# Reshaping a minibinder for WhiE I

The target is WhiE I, from Streptomyces.

Target sequence: MQRYAITFRVRPGTEEAVKELLMSYRPPKLHAADGTRLLGGSVFMKDGQIVRMIEIDGTLDGLIEHLSQDASIQEVERRLDEYLVEEDRRAADTPDGARAFFRRALMEHVTTRRAPDRAAAADGASS

Starting binder: SFYDLDGYSREELIELAEALAWNIQNYEQRKANGELSGEAAKVGERMYREQLEEARAVLEKLRQ

Here is the predicted structure of the unmutated complex.
Amino acid sequence: MQRYAITFRVRPGTEEAVKELLMSYRPPKLHAADGTRLLGGSVFMKDGQIVRMIEIDGTLDGLIEHLSQDASIQEVERRLDEYLVEEDRRAADTPDGARAFFRRALMEHVTTRRAPDRAAAADGASS
Amino acid sequence: SFYDLDGYSREELIELAEALAWNIQNYEQRKANGELSGEAAKVGERMYREQLEEARAVLEKLRQ
Repeated sequence: MQRYAITFRVRPGTEEAVKELLMSYRPPKLHAADGTRLLGGSVFMKDGQIVRMIEIDGTLDGLIEHLSQDASIQEVERRLDEYLVEEDRRAADTPDGARAFFRRALMEHVTTRRAPDRAAAADGASS
Repeated sequence: SFYDLDGYSREELIELAEALAWNIQNYEQRKANGELSGEAAKVGERMYREQLEEARAVLEKLRQ
């Protein structure tokens, strides 16, 4: 499983419209053409700054290509463009523009830490 | 319809049905809790109605 996150900012006063858009848009296809699977995600907001985390089984390139082609994702990205601050808007409403946006907004992965499950923790204590 | 369902495998149709159901139930819960107001609620209500029809189409496809 891999985790990726993007971040971007929306204009002041648009936060509630943006939340509704992100809660209500049509589900995308969860299987990418290269076999990458979309497993889940979360969206967070603070002071107009949004973080979207996406969990996958596959490749970043497969994820980016899938998001650039999926009709549901493209619809929500097109609507989102109307709320983004100027420096975060897509250069073009095209698959190339969508891919460029994702790569520009991509956050550096610093670390992932999970609590061990009860069985795995017991095994580790024994060893 | 919005989705090209002929391009979905049975597994993908089941996943889509579950995701649509989650969106529908989430919206109904927020509406029942009084959490919808203003212009955003109008957009959400339209998306909700569209997803009800899409869920019906997905379920019909799964029956075939």

Every structure and every effect on binding described here is a computed prediction, plausible perhaps, but never measured.

## The first helix and the N-terminal loop

What does A19F in the binder do to binding? It is predicted to make it much weaker than in the reference, the best design so far, which for now is the starting binder. Ala19, in the first helix, rests against the target's Pro27. Phenylalanine also reaches the target's Tyr25 and Arg26, but touching more brings no benefit, perhaps because the ring is too bulky for this spot.

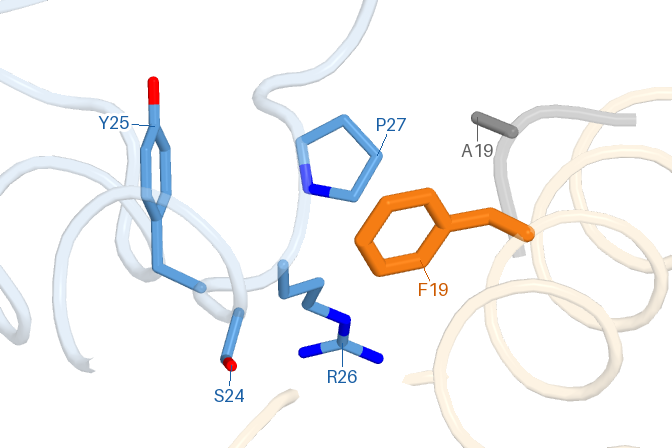
A19F, with the old side chain in gray, the new one in orange, and the target's Ser24, Tyr25, Arg26 and Pro27 in blue. Each close-up shows one of several predicted models, with close polar atoms joined by dashes; some don't hold up in repeat predictions, and the text doesn't count them.

Do F2S and E15D make the binder stick better? No, predicted binding gets worse. Phe2, in the N-terminal loop, lies against the target's Arg26, Ala71 and Ser72, whereas serine offers only a hydrogen bond to Arg26. In the first helix, shortening Glu15 to aspartate keeps the contact with the target's Leu30 but loses its His31, hydrogen bond included. Either loss could be responsible.

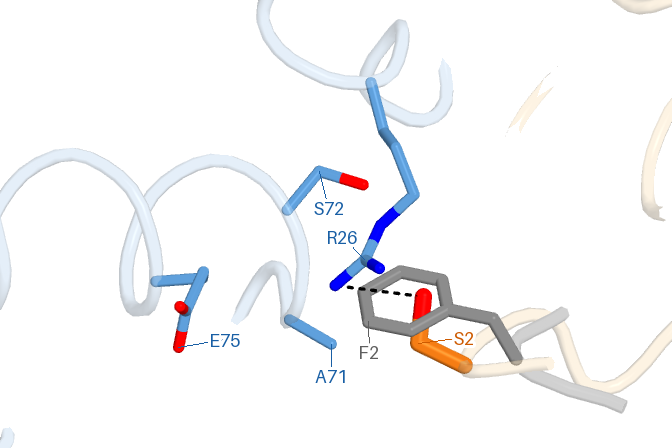
F2S beside the target's Arg26, Ala71, Ser72 and Glu75.

Suppose R30L is swapped in: is that an upgrade? No, it is a large predicted downgrade. Arg30, in the first helix, forms a salt bridge with the target's Glu20, leans on its Met23 and hydrogen bonds to its Ser24. Leucine, shorter and uncharged, finds no lasting contact. The binder shifts, and its Asn23 and Gln51 lose their hydrogen bonds to the target backbone, suggesting that Arg30 helps hold it in position.

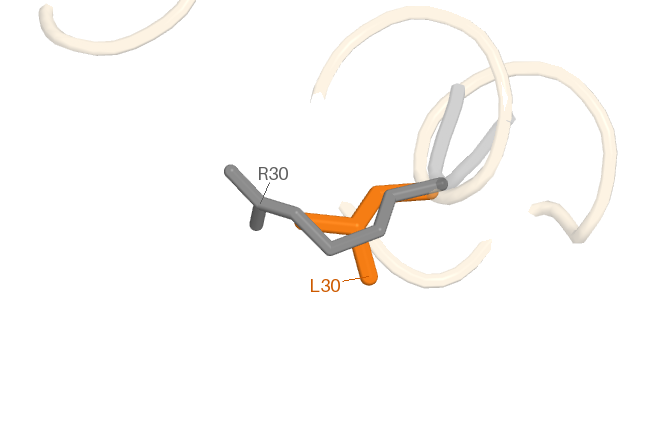
R30L, with the old binder superimposed on the new pose.

## Across both helices

Would the E54K variant bind less well than the reference? Yes, it is expected to bind far less well. Glu54, in the second helix, makes a salt bridge with the target's Arg26. Lysine reverses the charge and pairs with the target's Glu75 instead, near the similarly positive Arg78. The binder settles differently, and its Phe2 loses hold of the target.

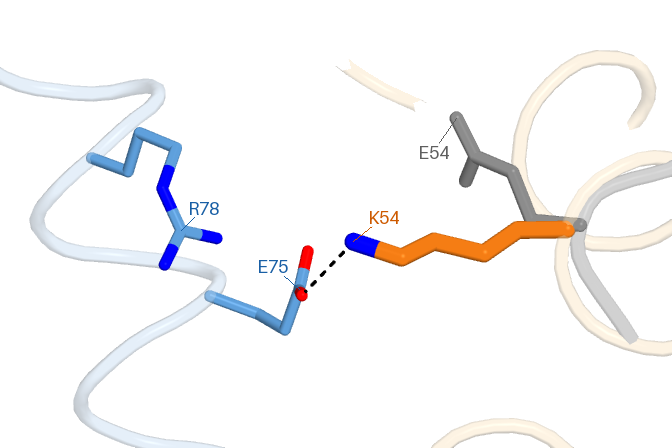
E54K near the target's Glu75 and Arg78, with the old binder superimposed on the new pose.

What consequence does Q51H have? Modelled binding becomes weaker. Gln51, in the second helix, hydrogen bonds to the backbone of the target's Ser24 and touches its Arg26. Histidine does both too, so the local contacts don't explain the result. The cost may lie farther away, where the binder's Phe2 again loses its contacts, although Tyr3 and Tyr8 in the same loop gain new ones.

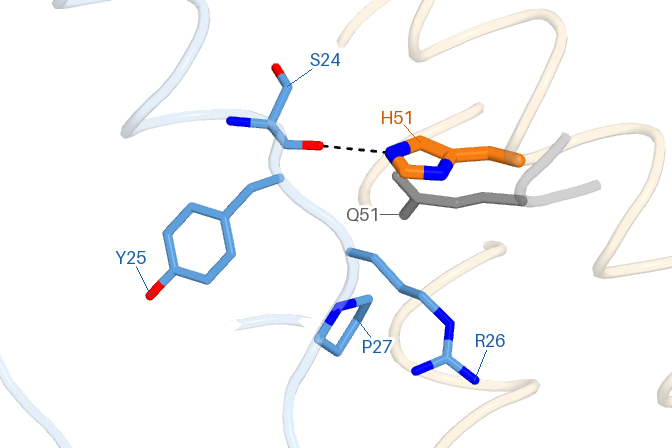
Q51H beside the target's Ser24, Tyr25, Arg26 and Pro27.

Does A40G help the binder hold on? No, predicted binding stays roughly where it was, and the reference keeps its alanine. Ala40, in the second helix, sits against the target's Glu20, while glycine only grazes that residue and nearby Glu16. The binder's Ser37 picks up a contact with Glu16, which may offset the missing methyl group.

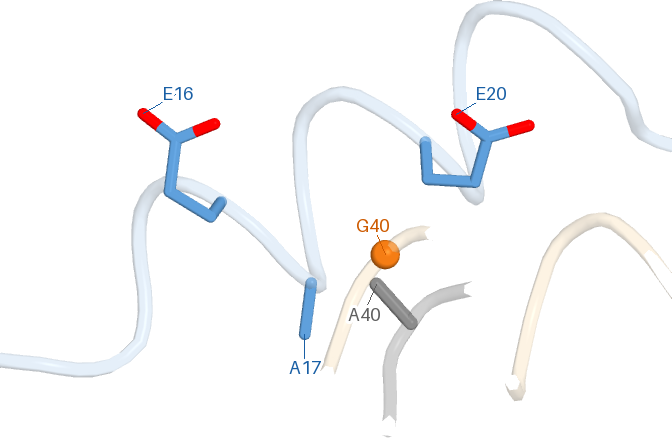
A40G beside the target's Glu16, Ala17 and Glu20.

If Q51L and E54W go in together, is that an upgrade? No, the prediction is a severe downgrade. Leucine cannot make Gln51's side-chain hydrogen bond to the target's Ser24, and tryptophan cannot make Glu54's salt bridge with the target's Arg26. Those losses are plausible causes, but the variant cannot be placed reliably on the target, so its contacts are unknown.

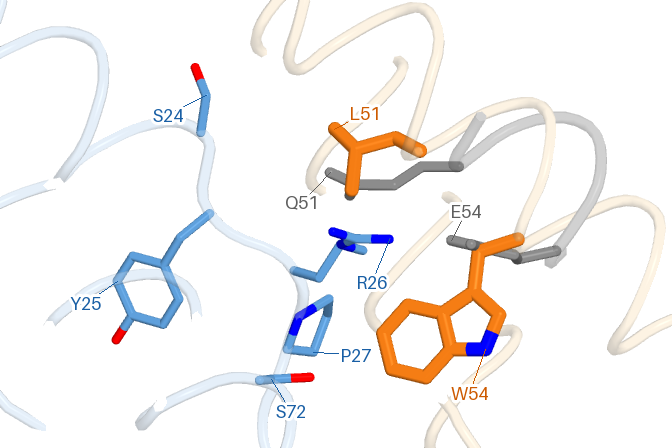
Q51L and E54W with the target's Ser24, Tyr25, Arg26, Pro27 and Ser72.

Would E50M leave the binder worse off than the reference? Yes, computed binding is much poorer. Glu50, a helical turn from Glu54, also forms a salt bridge with the target's Arg26. Neutral methionine keeps no consistent contact, and the binder's Phe2 comes away from Arg26 as well. An acid at position 50 seems to help organize the interface around this arginine.

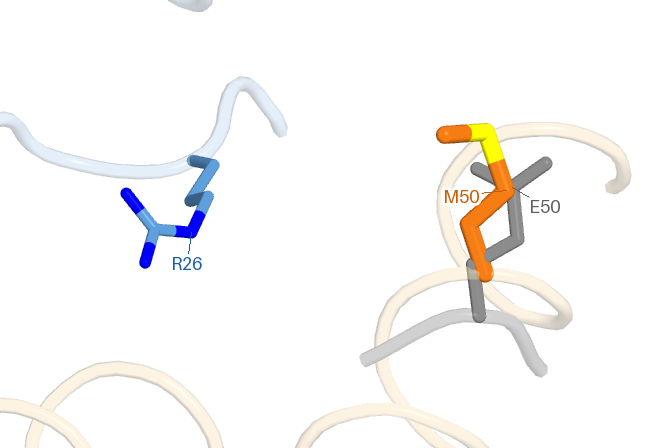
E50M beside the target's Arg26.

What happens to binding with E11W and R30F? It is predicted to weaken sharply. Glu11, in the first helix, only brushes the target's His31, whereas replacing Arg30 removes the partner of the target's Glu20 and Ser24. That makes R30F the likelier cause, though this step doesn't separate the substitutions and yields no trustworthy bound arrangement.

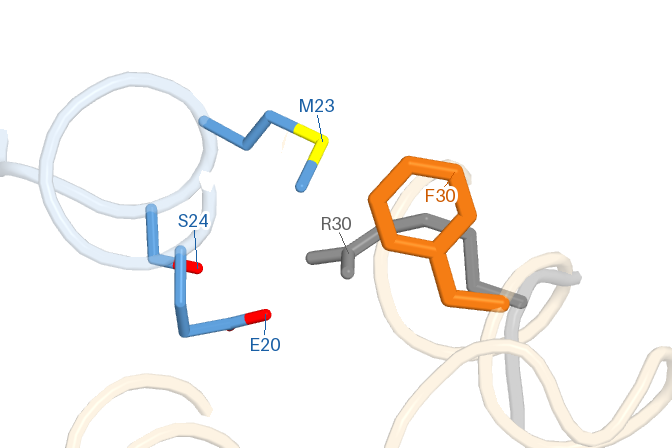
R30F near the target's Glu20, Met23 and Ser24, with the variant superimposed on the earlier design's pose.

Does V43I make the binder stick better? Yes, predicted binding improves, and this variant becomes the reference. Val43, in the second helix, makes only glancing contact with the target's Arg79. Isoleucine, one carbon larger, settles against Ala17 and Glu20 on a target helix. The extra reach probably lets it cover the alanine's methyl group and the nonpolar stem of the glutamate.

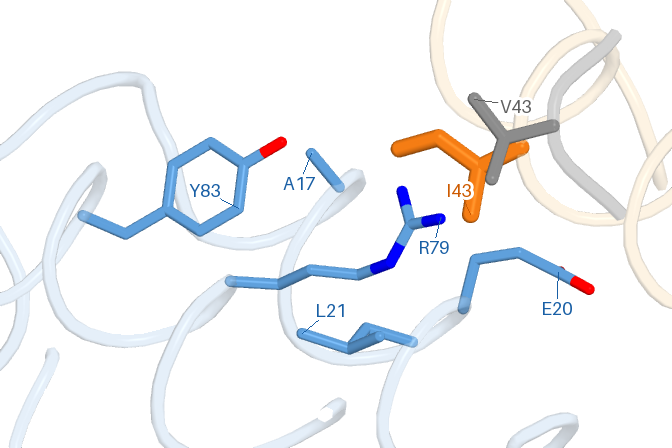
V43I among the target's Ala17, Glu20, Leu21, Arg79 and Tyr83.

Suppose E11Y and N23Q are added to this new reference: is that an upgrade? No, it is a predicted downgrade. Glu11 skims the target's His31 and Arg37, and tyrosine finds no steady partner. The binder's Asn23, in the first helix, hydrogen bonds to the backbone of the target's Tyr25; the longer glutamine also bonds to the Ser24 backbone and touches Pro27. However, the binder's Glu54 loses its salt bridge to the target's Arg26, and Glu15 leaves the target's Leu30, which may outweigh those gains.

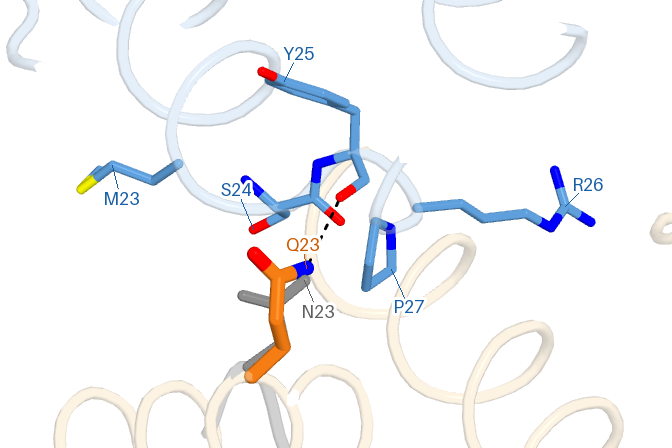
N23Q beside the target's Met23, Ser24, Tyr25, Arg26 and Pro27.

Would a variant with R30H and R46K bind less well than the reference? Yes, far less well, by prediction. Lys46, in the second helix, avoids Arg46's close approach to the target's positive Arg79, which in principle should help. But His30 touches only the target's Met23, giving up the arginine's links to Glu20 and Ser24, and the binder's Gly7 and Tyr8 let go of the target's Lys29. Position 30 is again the main suspect.

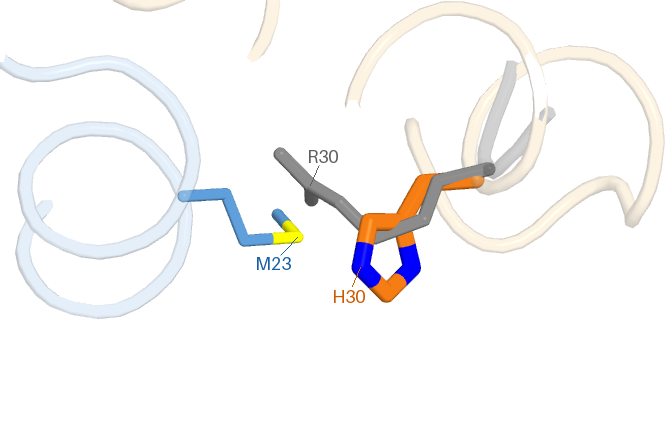
R30H near the target's Met23, with the old binder superimposed on the new pose.

## The binder's loops and their neighbors

What effect do F2V and L20H have? Expected binding becomes much weaker. Val2 still touches the target's Arg26 but misses Ala71 and Ser72, which the phenylalanine reaches. His20, in the first helix, stays against the target's Pro27, though it offers a polar ring where leucine offered plain hydrocarbon. Both substitutions plausibly erode nonpolar packing, and their shares are unknown.

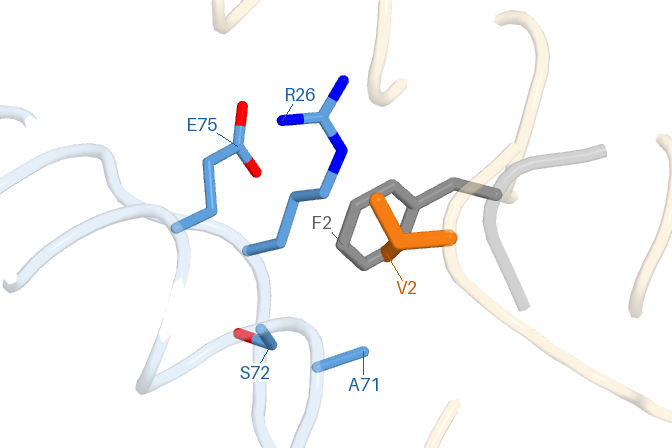
F2V beside the target's Arg26, Ala71, Ser72 and Glu75.

Does pairing R30L with L36M tighten the binder's grip? No, modelled binding is far worse. Leu30 scarcely reaches the target's Met23 and cannot reproduce the arginine's polar bonds. In the loop between the binder's helices, Met36 merely trades leucine's faint contact with the target's Glu20 for an equally faint one with Met23. Neither appears to replace what Arg30 supplies.

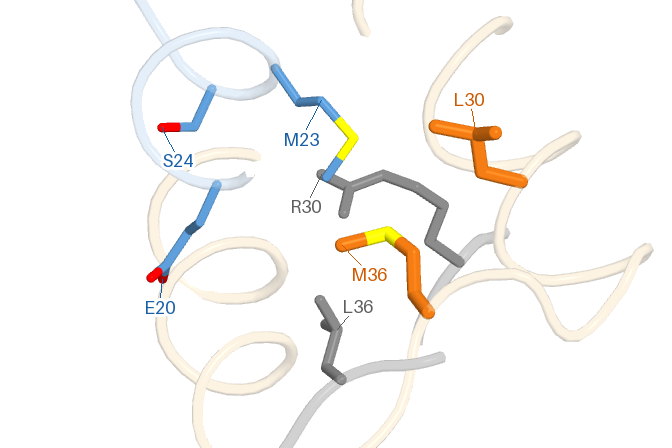
R30L and L36M beside the target's Glu20, Met23 and Ser24.

Suppose the pair is R30H and L36N instead: would that be an upgrade? No, it is computed to be a large downgrade. Asn36, like leucine, only grazes the target's Glu20. His30 touches the target's Met23 and even hydrogen bonds to Glu20, but the salt bridge and the bond to Ser24 are gone. A short, mostly neutral histidine seems a poor substitute for arginine.

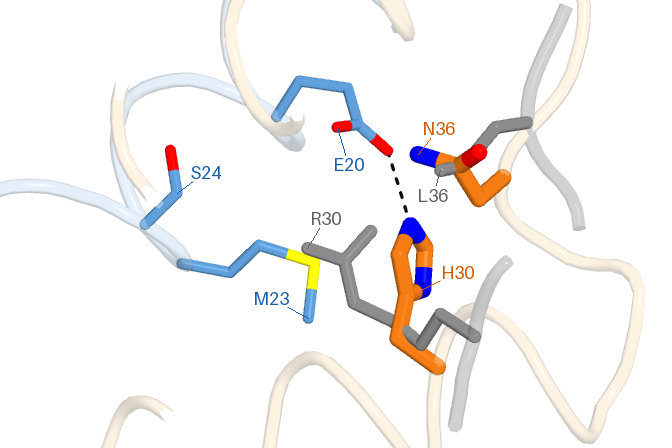
R30H and L36N beside the target's Glu20, Met23 and Ser24.

Would Y8E bind less well than the reference? Yes, the predicted drop is large. Tyr8, in the N-terminal loop, lies along the target's Lys29, and glutamate turns that contact into a salt bridge. Meanwhile, the binder's Gly7 loses its backbone hydrogen bond to Lys29, and Tyr3 loses its bond to the backbone of the target's Pro27. The aromatic ring may support the loop's shape in a way that a charge pair cannot.

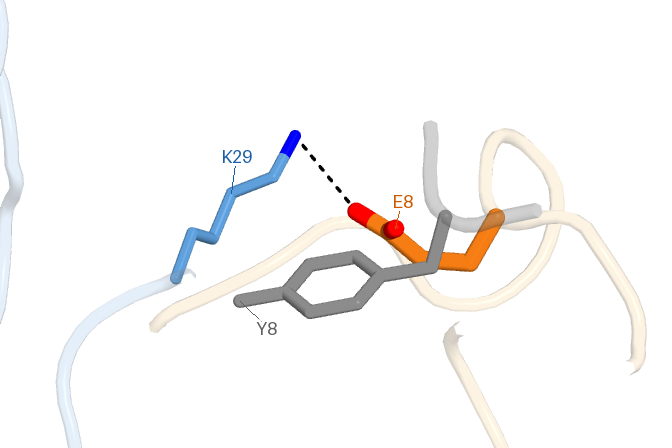
Y8E beside the target's Lys29.

## Along the target from Ala17 to Pro27

What do A19G and Q51N together do to binding? It is predicted to become stronger, and both join V43I in the reference. Gly19 has less contact with the target's Pro27 than alanine does. Asn51 keeps glutamine's hydrogen bond to the target's Ser24 backbone but no longer leans on Arg26. The binder's Glu50 gains a salt bridge to the target's Arg79, while Glu54 loses its bridge to Arg26. Smaller residues may let the helices seat more comfortably, but neither substitution can be credited alone.

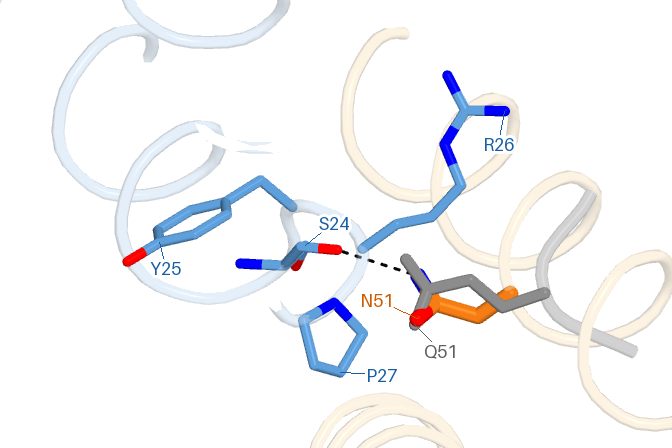
Q51N beside the target's Ser24, Tyr25, Arg26 and Pro27.

Does G44Y make this reference stick better? No, it makes predicted binding much worse. Gly44, in the second helix, is only just in contact with the target's Glu20. Tyrosine presses against both Glu20 and Ser24, and the binder's Arg30 loses its hydrogen bond to that serine. The ring probably intrudes on space the arginine needs.

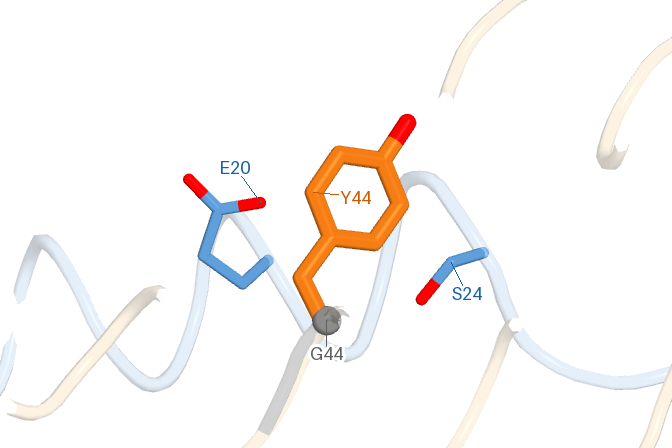
G44Y beside the target's Glu20 and Ser24.

Would swapping in L20N and I43R be an upgrade? No, a steep downgrade is predicted. Asn20 still meets the target's Pro27, but with a polar group in place of leucine's hydrocarbon. Arg43 keeps isoleucine's contact with the target's Ala17 yet loses Glu20, forming no salt bridge despite the opposite charges. The binder's Arg30 also loses its bond to the target's Ser24. One or both of the substituted positions probably need a nonpolar side chain.

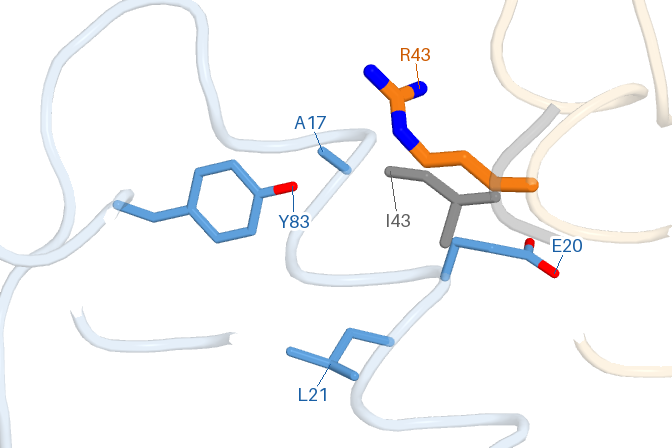
I43R among the target's Ala17, Glu20, Leu21 and Tyr83.

## The whole interface

The best design overall carries A19G, V43I and Q51N. It is predicted to bind better than the starting binder, and its interface is modelled with confidence.

Final binder: SFYDLDGYSREELIELAEGLAWNIQNYEQRKANGELSGEAAKIGERMYRENLEEARAVLEKLRQ

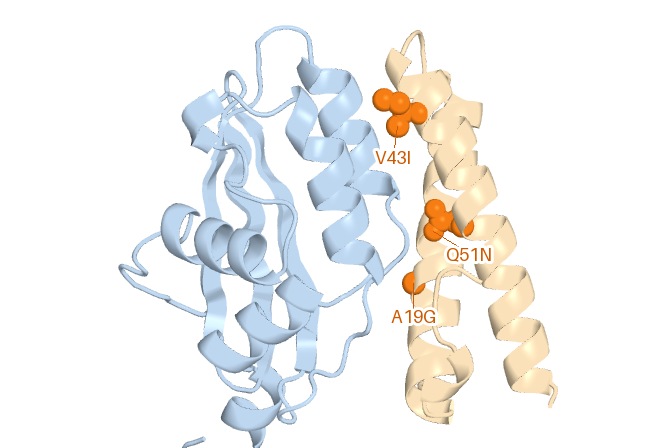
The final complex, with the target in pale blue, the binder in pale orange and the side chains that differ from the start as orange spheres.

The predictions favor a binder that meets the target's charges at specific places. Arg30 engages the target's Glu20, Met23 and Ser24, and every variant that replaces it fares far worse. The second helix does best with glutamate at 50, bridging to the target's Arg26 and Arg79, and at 54, resting against Arg26. Short amides at binder positions 23 and 51 supply hydrogen bonds to the target backbone at Tyr25 and Ser24.

Around these polar contacts, the predictions favor nonpolar side chains of fitting size: aromatic Phe2 across the target's Arg26, Ala71 and Ser72, Tyr8 along its Lys29, Leu20 on its Pro27, and Ile43 against its Ala17 and Glu20. The evidence for binder positions 2, 20 and 23, and for Gly19 and Asn51, comes only from paired substitutions, so it is less certain.

The changes to avoid are large rings at binder positions 19 and 44, removal or reversal of the charges at 30, 50 and 54, and an acid in place of Tyr8. Against this target, an added contact often comes with weaker predicted binding when existing ones are lost along the way.